# A minibinder at the exposed strand of a bacterial nitroreductase

A tyrosine stood at the centre of this site on a bacterial nitroreductase. Its backbone offered a strand edge for pairing, while its ring gave hydrophobic side chains a surface to rest on. The binder was a 79-residue miniprotein. Everything said here about structures and binding comes from computational prediction, not from measurement.

Target sequence: MGGVSAARASSLSASIAARLLRSRQLMRAPIWIYRARGGAVFGSRILLLEHVGRKSGAPRYAALEVVDHPSPDAYVVASGFGRKAQWFRNIRANPRVRVYAGSHPPRAATARVLDQAEADRALAAYRTRHPRAWQRMRPVLEETLGVPITDTGTPLPMVELKLDQRMHTKKPSTP

Starting binder: MSEEERKEAKEKSRNAIKVLENLLKNIEADRVVLEFHGNTLPTKEGLYGPPYMELELSRKDAKEFIKEMIKRYKEFLKQ

Modelled complex:
Amino acid sequence: MGGVSAARASSLSASIAARLLRSRQLMRAPIWIYRARGGAVFGSRILLLEHVGRKSGAPRYAALEVVDHPSPDAYVVASGFGRKAQWFRNIRANPRVRVYAGSHPPRAATARVLDQAEADRALAAYRTRHPRAWQRMRPVLEETLGVPITDTGTPLPMVELKLDQRMHTKKPSTP
Amino acid sequence: MSEEERKEAKEKSRNAIKVLENLLKNIEADRVVLEFHGNTLPTKEGLYGPPYMELELSRKDAKEFIKEMIKRYKEFLKQ
């Protein structure tokens, strides 16, 4: 078999897609490296990033782990596969995205790649808050990035998702 | 997996169900692409999966796949 992974299907029926999800062989073959490192990489929260494909314009929905949630209107996510990840390339081409976090309706947001100092601070804060999770996660990320992760100059790209501000109103509810 | 890792995976699963149910209500495009990166896919043993998987699906097929994902997250929570 010459390919790195199963060829991407441009279209799959629901029964084929569901069978792939249930396939123990498919779910295990690329995963045993990850099983040795445990399940959770960036803690307990996932968001869905809705972004636009560079070629097709079809909406794409990436399931991403939350690195930090510094305010109600901001999320930080990391690209564990580095700058090559499709979602990362897409948000650099078009930073207008939508964020599905929790149960509320999706919110429009602007994606911004953090600069080096910002990324280093985000990683440091994460390590302080979740030292055992970081210990488990670091070797996995170093493998996917192909380089060591240092305390300063982190090679881990990070993206702030800044949610659009809510409409300016004085009343949060009707009497 | 350790008890700590299991607890974290369960918290992630509860969160994932919420965002997937939200997506299910809001898909309108006739074709969508779903992307999964690393430990974001549910299995019986936890949150594992291929390093990367991308599915381009019709709206109908995407909804069916999302419903199956939700089912698997819920099954994991019962363990």

That tyrosine was the target's Y61. The binder's first strand paired with target P59, Y61 and A63. Its first helix ran from target R132 and R136, past I46 and L48, to Y100, and its second helix lay against target A14, A17 and L21. Each mutant was compared with the baseline, the best design up to that point.

## The paired strand and the flanking helices

One would expect the E35K+N39M mutant to bind far more weakly than the baseline. Binder E35 had hydrogen-bonded to target H51 and formed a salt bridge with R60, while binder N39 had touched target Y34 and hydrogen-bonded to the G39 backbone. The mutant could not be placed reliably. A lysine facing R60 was a plausible cause, but the two changes could not be separated.

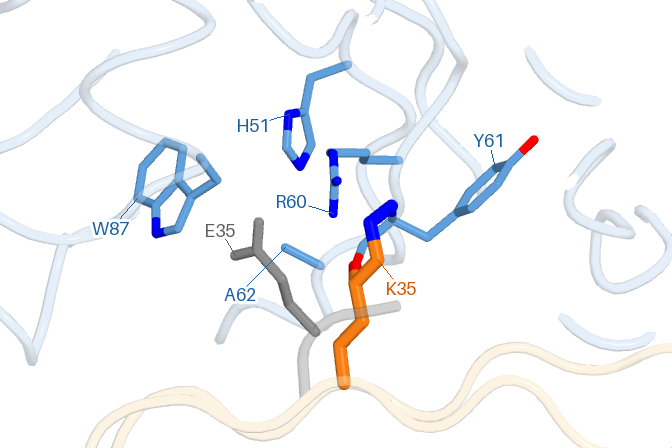
E35K near target H51, R60, Y61, A62 and W87, with the old side chain gray, the new one orange and target residues blue. Each close-up shows one of several predicted models, with close polar atoms joined by dashes; the description keeps to bonds found in a majority of the models.

With R72M, predicted affinity was preserved, and the baseline stayed. The binder's arginine had hydrogen-bonded to the backbone of target L21, but also sat near the like charge of target R22. Methionine still leaned on both residues, so losing the bond may have been offset by relieving the repulsion.

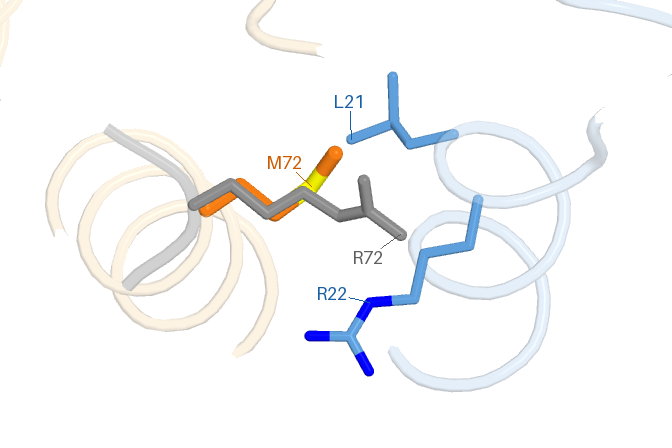
R72M beside target L21 and R22.

The N22L+V33P changes seemed to hurt predicted binding badly, leaving no trustworthy model of the complex. Binder N22 had rested on target Y100 and hydrogen-bonded to the H104 backbone, and binder V33 had paired with target P59 and Y61. Leucine has no polar side chain and proline no backbone amide hydrogen, so either could have done the damage.

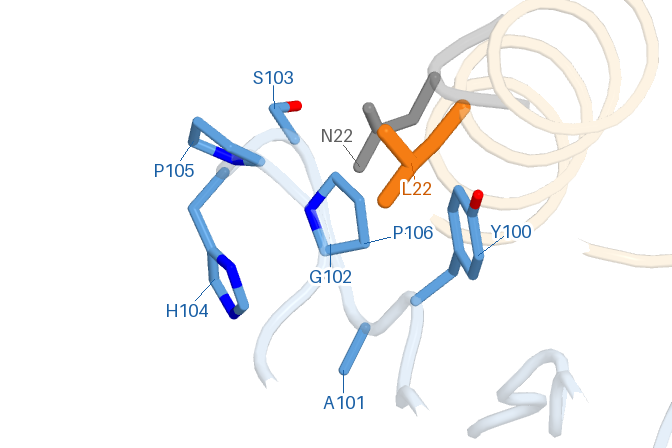
N22L, laid onto the earlier pose, near target Y100 and the A101 to P106 loop.

T40A was expected to bind about as tightly as the baseline, and was not kept. The binder's threonine had touched target A63, whereas alanine made no lasting contact. The pose shifted and a few contacts elsewhere dropped away, but the threonine had apparently contributed little.

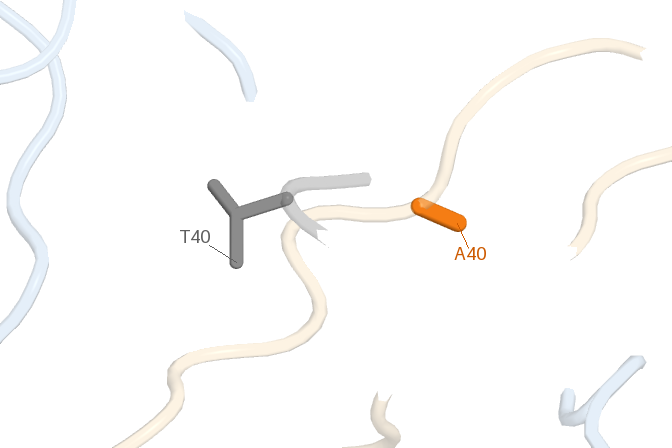
T40A, with the old binder laid onto the new pose and no target residue close enough to draw.

With Y52L+D61Y, predicted affinity slipped. Binder Y52 had only grazed target R8, R60 and Q86, and leucine held no contact. Binder D61 had lain against target S13 and A14, hydrogen-bonding to the A14 backbone; tyrosine touched L12 and A14 without that bond. The salt bridge from binder E68 to target R22 also went. The second helix may have been seated less well, though neither change was tested alone.

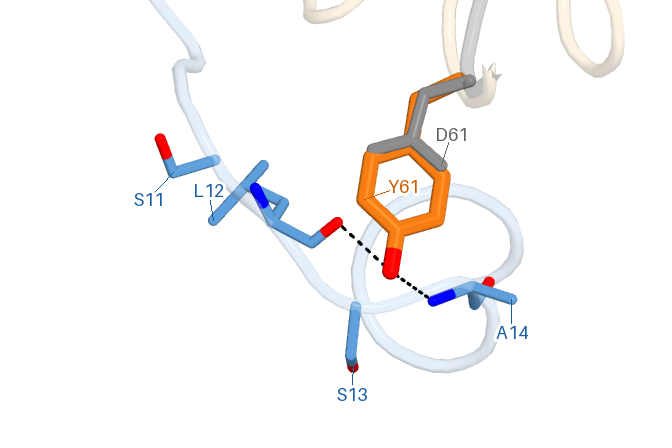
D61Y beside target S11, L12, S13 and A14.

## The Y100 loop and the H51–R60 patch

The E21K+N22Q changes seemed to help predicted binding, and this mutant became the baseline. Binder position 21 had no stable target contact before or after. Binder Q22 stayed on target Y100, lay along S103 and H104, and hydrogen-bonded to the backbone of S103 instead of H104. Binder K12 also gained a backbone hydrogen bond with target S44, while binder E68 lost its bridge to target R22. The longer amide may have fitted the loop better, but a contribution from K21 could not be excluded.

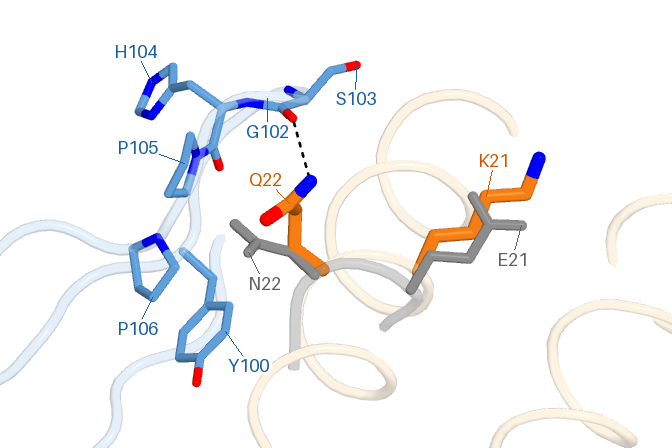
N22Q and E21K, with target Y100 and the G102 to P106 loop.

One would expect E8Q+E35R to bind much more weakly than this new baseline. It removed the charges behind binder E8's salt bridge to target R136 and binder E35's to target R60, and no dependable pose emerged. Arginine facing arginine suggested repulsion, although the blame could not be assigned to one change.

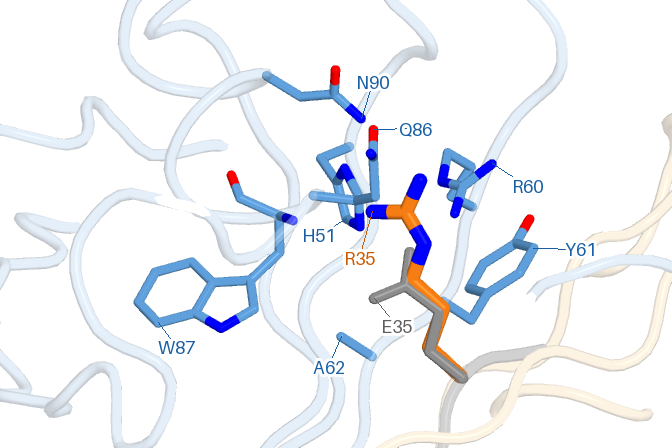
E35R, laid onto the earlier pose, among target H51, R60, Y61, A62, Q86, W87 and N90.

With E35Y alone, predicted affinity fell steeply. The ring lay against target H51, R60, A62 and Q86, and the backbone still paired with Y61 and A63. However, the H51 hydrogen bond and R60 salt bridge were gone, as was the pairing of binder V33 with target P59. Together with the lysine and arginine mutants, this suggested that the patch needed a carboxylate, for which extra packing was no substitute.

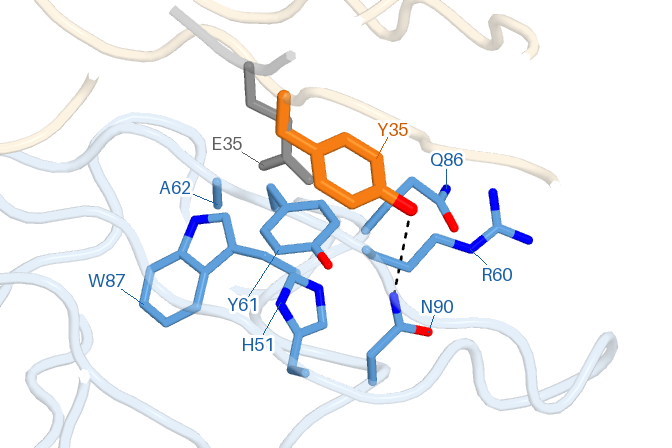
E35Y among target H51, R60, Y61, A62, Q86, W87 and N90.

## Along the binder's helices

The F65I change seemed to do little to predicted binding, and the baseline stood. The binder's phenylalanine had rested on target L21, while the shorter isoleucine kept no contact. The pose moved, binder H37 met target A62, and backbone bonds from binder K12 and E35 to target S44 and A63 were lost. These contacts did not explain the unchanged outcome.

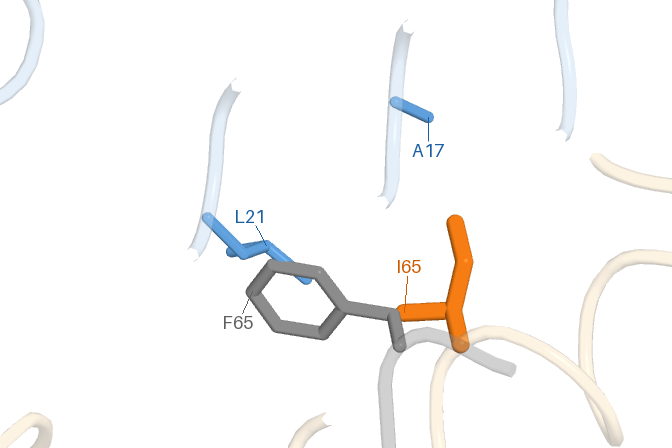
F65I near target A17 and L21.

V19I was expected to bind just as tightly as the baseline, and was not adopted. Binder V19 already sat among target I46, L48, Y100 and A101. Isoleucine also reached L47 and G102, but binder K18 lost its contact with G102. The hydrophobic patch seemed to accept the extra carbon without rewarding it.

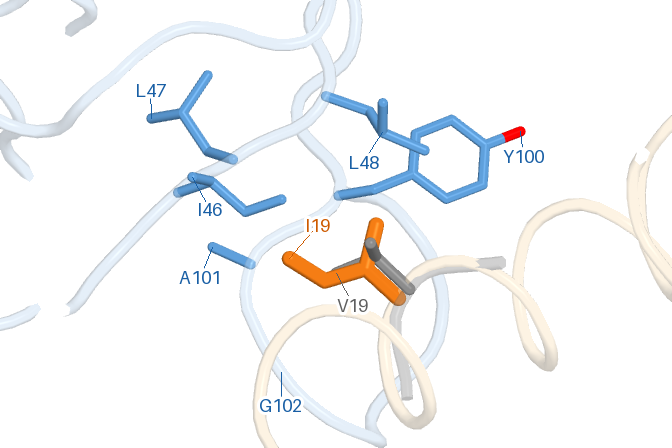
V19I against target I46, L47, L48, Y100, A101 and G102.

With E11A, modelled affinity held steady, and so did the baseline. The binder's glutamate had lain against target S44, which alanine only brushed. Having formed no salt bridge or hydrogen bond to the target, the glutamate presumably had little to lose.

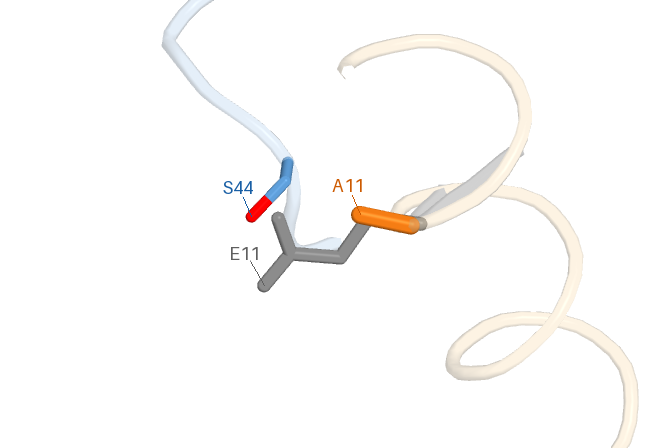
E11A beside target S44.

The E8H+F65Y changes seemed to leave predicted binding where it was, and were not carried forward. Binder H8 gave up the salt bridge to target R136, instead touching G43 and S44 and hydrogen-bonding to the G43 backbone. Binder Y65 left target L21 and only skimmed A18. Both original contacts looked replaceable, though opposing effects could have cancelled.

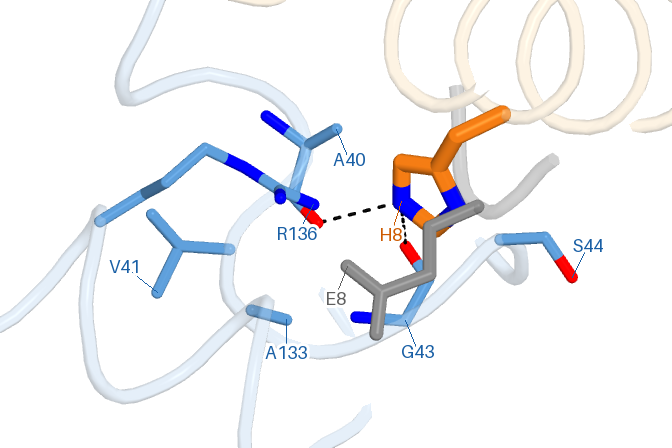
E8H among target A40, V41, G43, S44, A133 and R136.

## Around I46 and E65, and the charged rim

One would expect T40F to bind more tightly than the baseline, and it became the new one. The binder's threonine had by now only grazed target A63, but phenylalanine spanned target I46, A63 and E65. Binder K12 also came to lie against target E65, while losing its backbone bond to S44. The ring probably filled space that neither threonine nor alanine could reach.

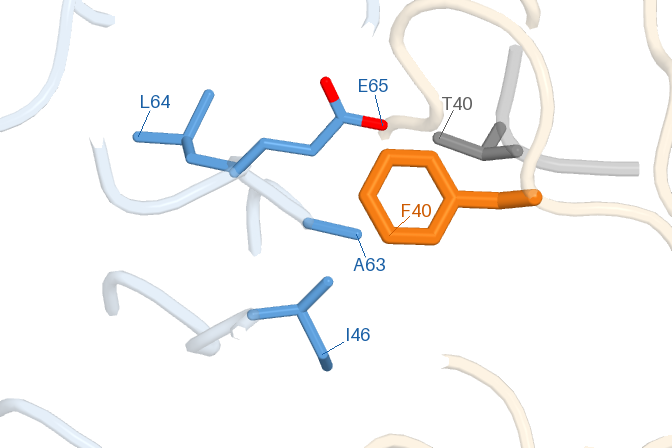
T40F beside target I46, A63, L64 and E65.

With K12E, predicted affinity dropped sharply. The binder's lysine had lain along target S44, I46 and E65, forming a salt bridge with E65; glutamate kept only the S44 contact. The pose shifted, and binder E8 and N15 lost their polar links to target R136 and S44. Putting an acid near an acid had probably displaced the first helix.

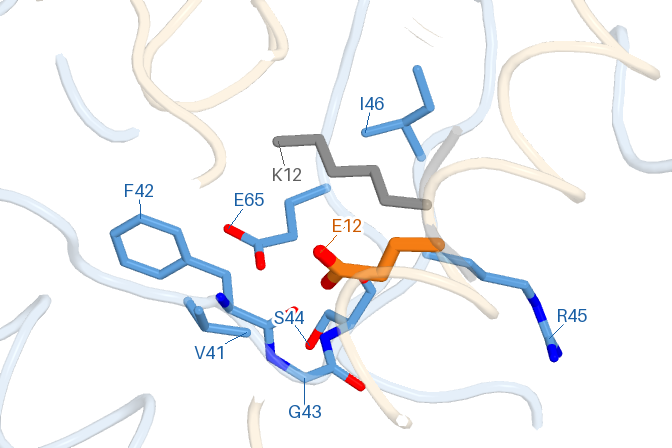
K12E near target V41 to I46 and E65.

The E4K change seemed to make no real difference to predicted binding, and was left behind. Binder E4 had formed a salt bridge with target R132, whereas lysine only brushed R136. Near the end of the helix, this bridge was probably exposed enough to be worth little, and the lysine could turn away.

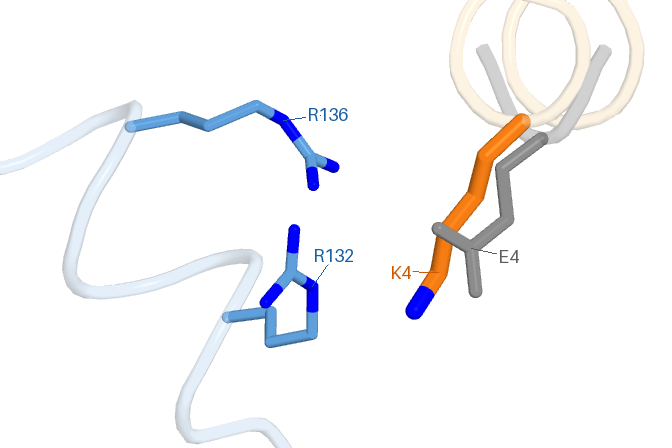
E4K near target R132 and R136.

F40L was expected to bind more weakly than the baseline. Leucine kept the contact with target A63 but no longer reached I46 or E65. Binder H37 also came away from target L64 and W87, and binder K12 lay less closely on target E65. As with the smaller residues at position 40, the missing ingredient appeared to be the breadth of the ring.

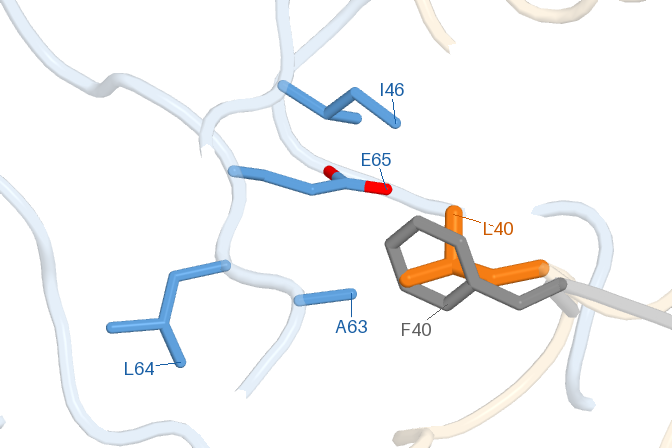
F40L beside target I46, A63, L64 and E65.

With E54R, modelled affinity declined. Binder E54 had formed a salt bridge with target R60, and arginine put a like charge there instead. The pose shifted, and binder H37 and E68 lost contact with target L64 and L21, respectively. Repulsion from R60 was the likely cause.

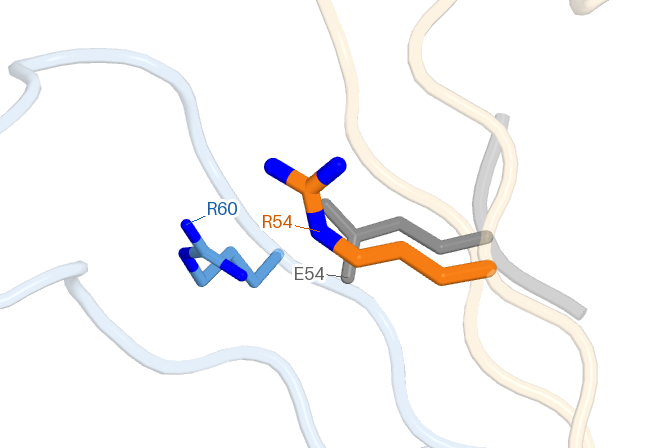
E54R beside target R60.

## What the target wants

The best design carried E21K+N22Q+T40F. It was predicted to bind far better than the starting binder, with a confidently modelled interface.

Final binder: MSEEERKEAKEKSRNAIKVLKQLLKNIEADRVVLEFHGNFLPTKEGLYGPPYMELELSRKDAKEFIKEMIKRYKEFLKQ

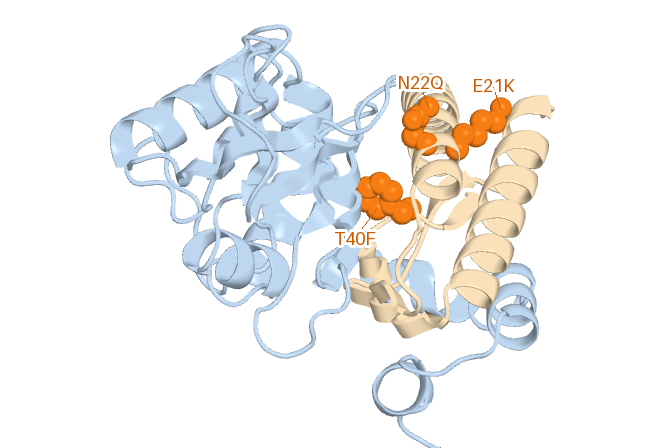
The final complex, with the target pale blue, the binder pale orange and the side chains that differ from the start as orange spheres.

The predictions favored a binder strand paired with target P59, Y61 and A63, with acids at binder positions 35 and 54 facing target R60. E35, which also bonded to target H51, was the more sensitive. They likewise favored lysine at binder position 12 opposite target E65, and a broad aromatic ring at position 40 across target I46, A63 and E65.

On the first helix, valine or isoleucine suited binder position 19 over target I46 and L48. Glutamine at 22 fitted the loop after target Y100, though it was only tested together with K21. Binder L23, V32 and L34 covered target Y61 in the final model but were never varied. Binder positions 4, 11, 65 and 72 tolerated the changes tried.

The predictions argued against positive charge near target R60, an acid near target E65, tyrosine at binder position 35 and smaller side chains at 40. Less certainly, since they came in paired changes, they also disfavored proline in the paired strand and giving up the hydrogen bonds from binder positions 22 and 61 to the target's backbone.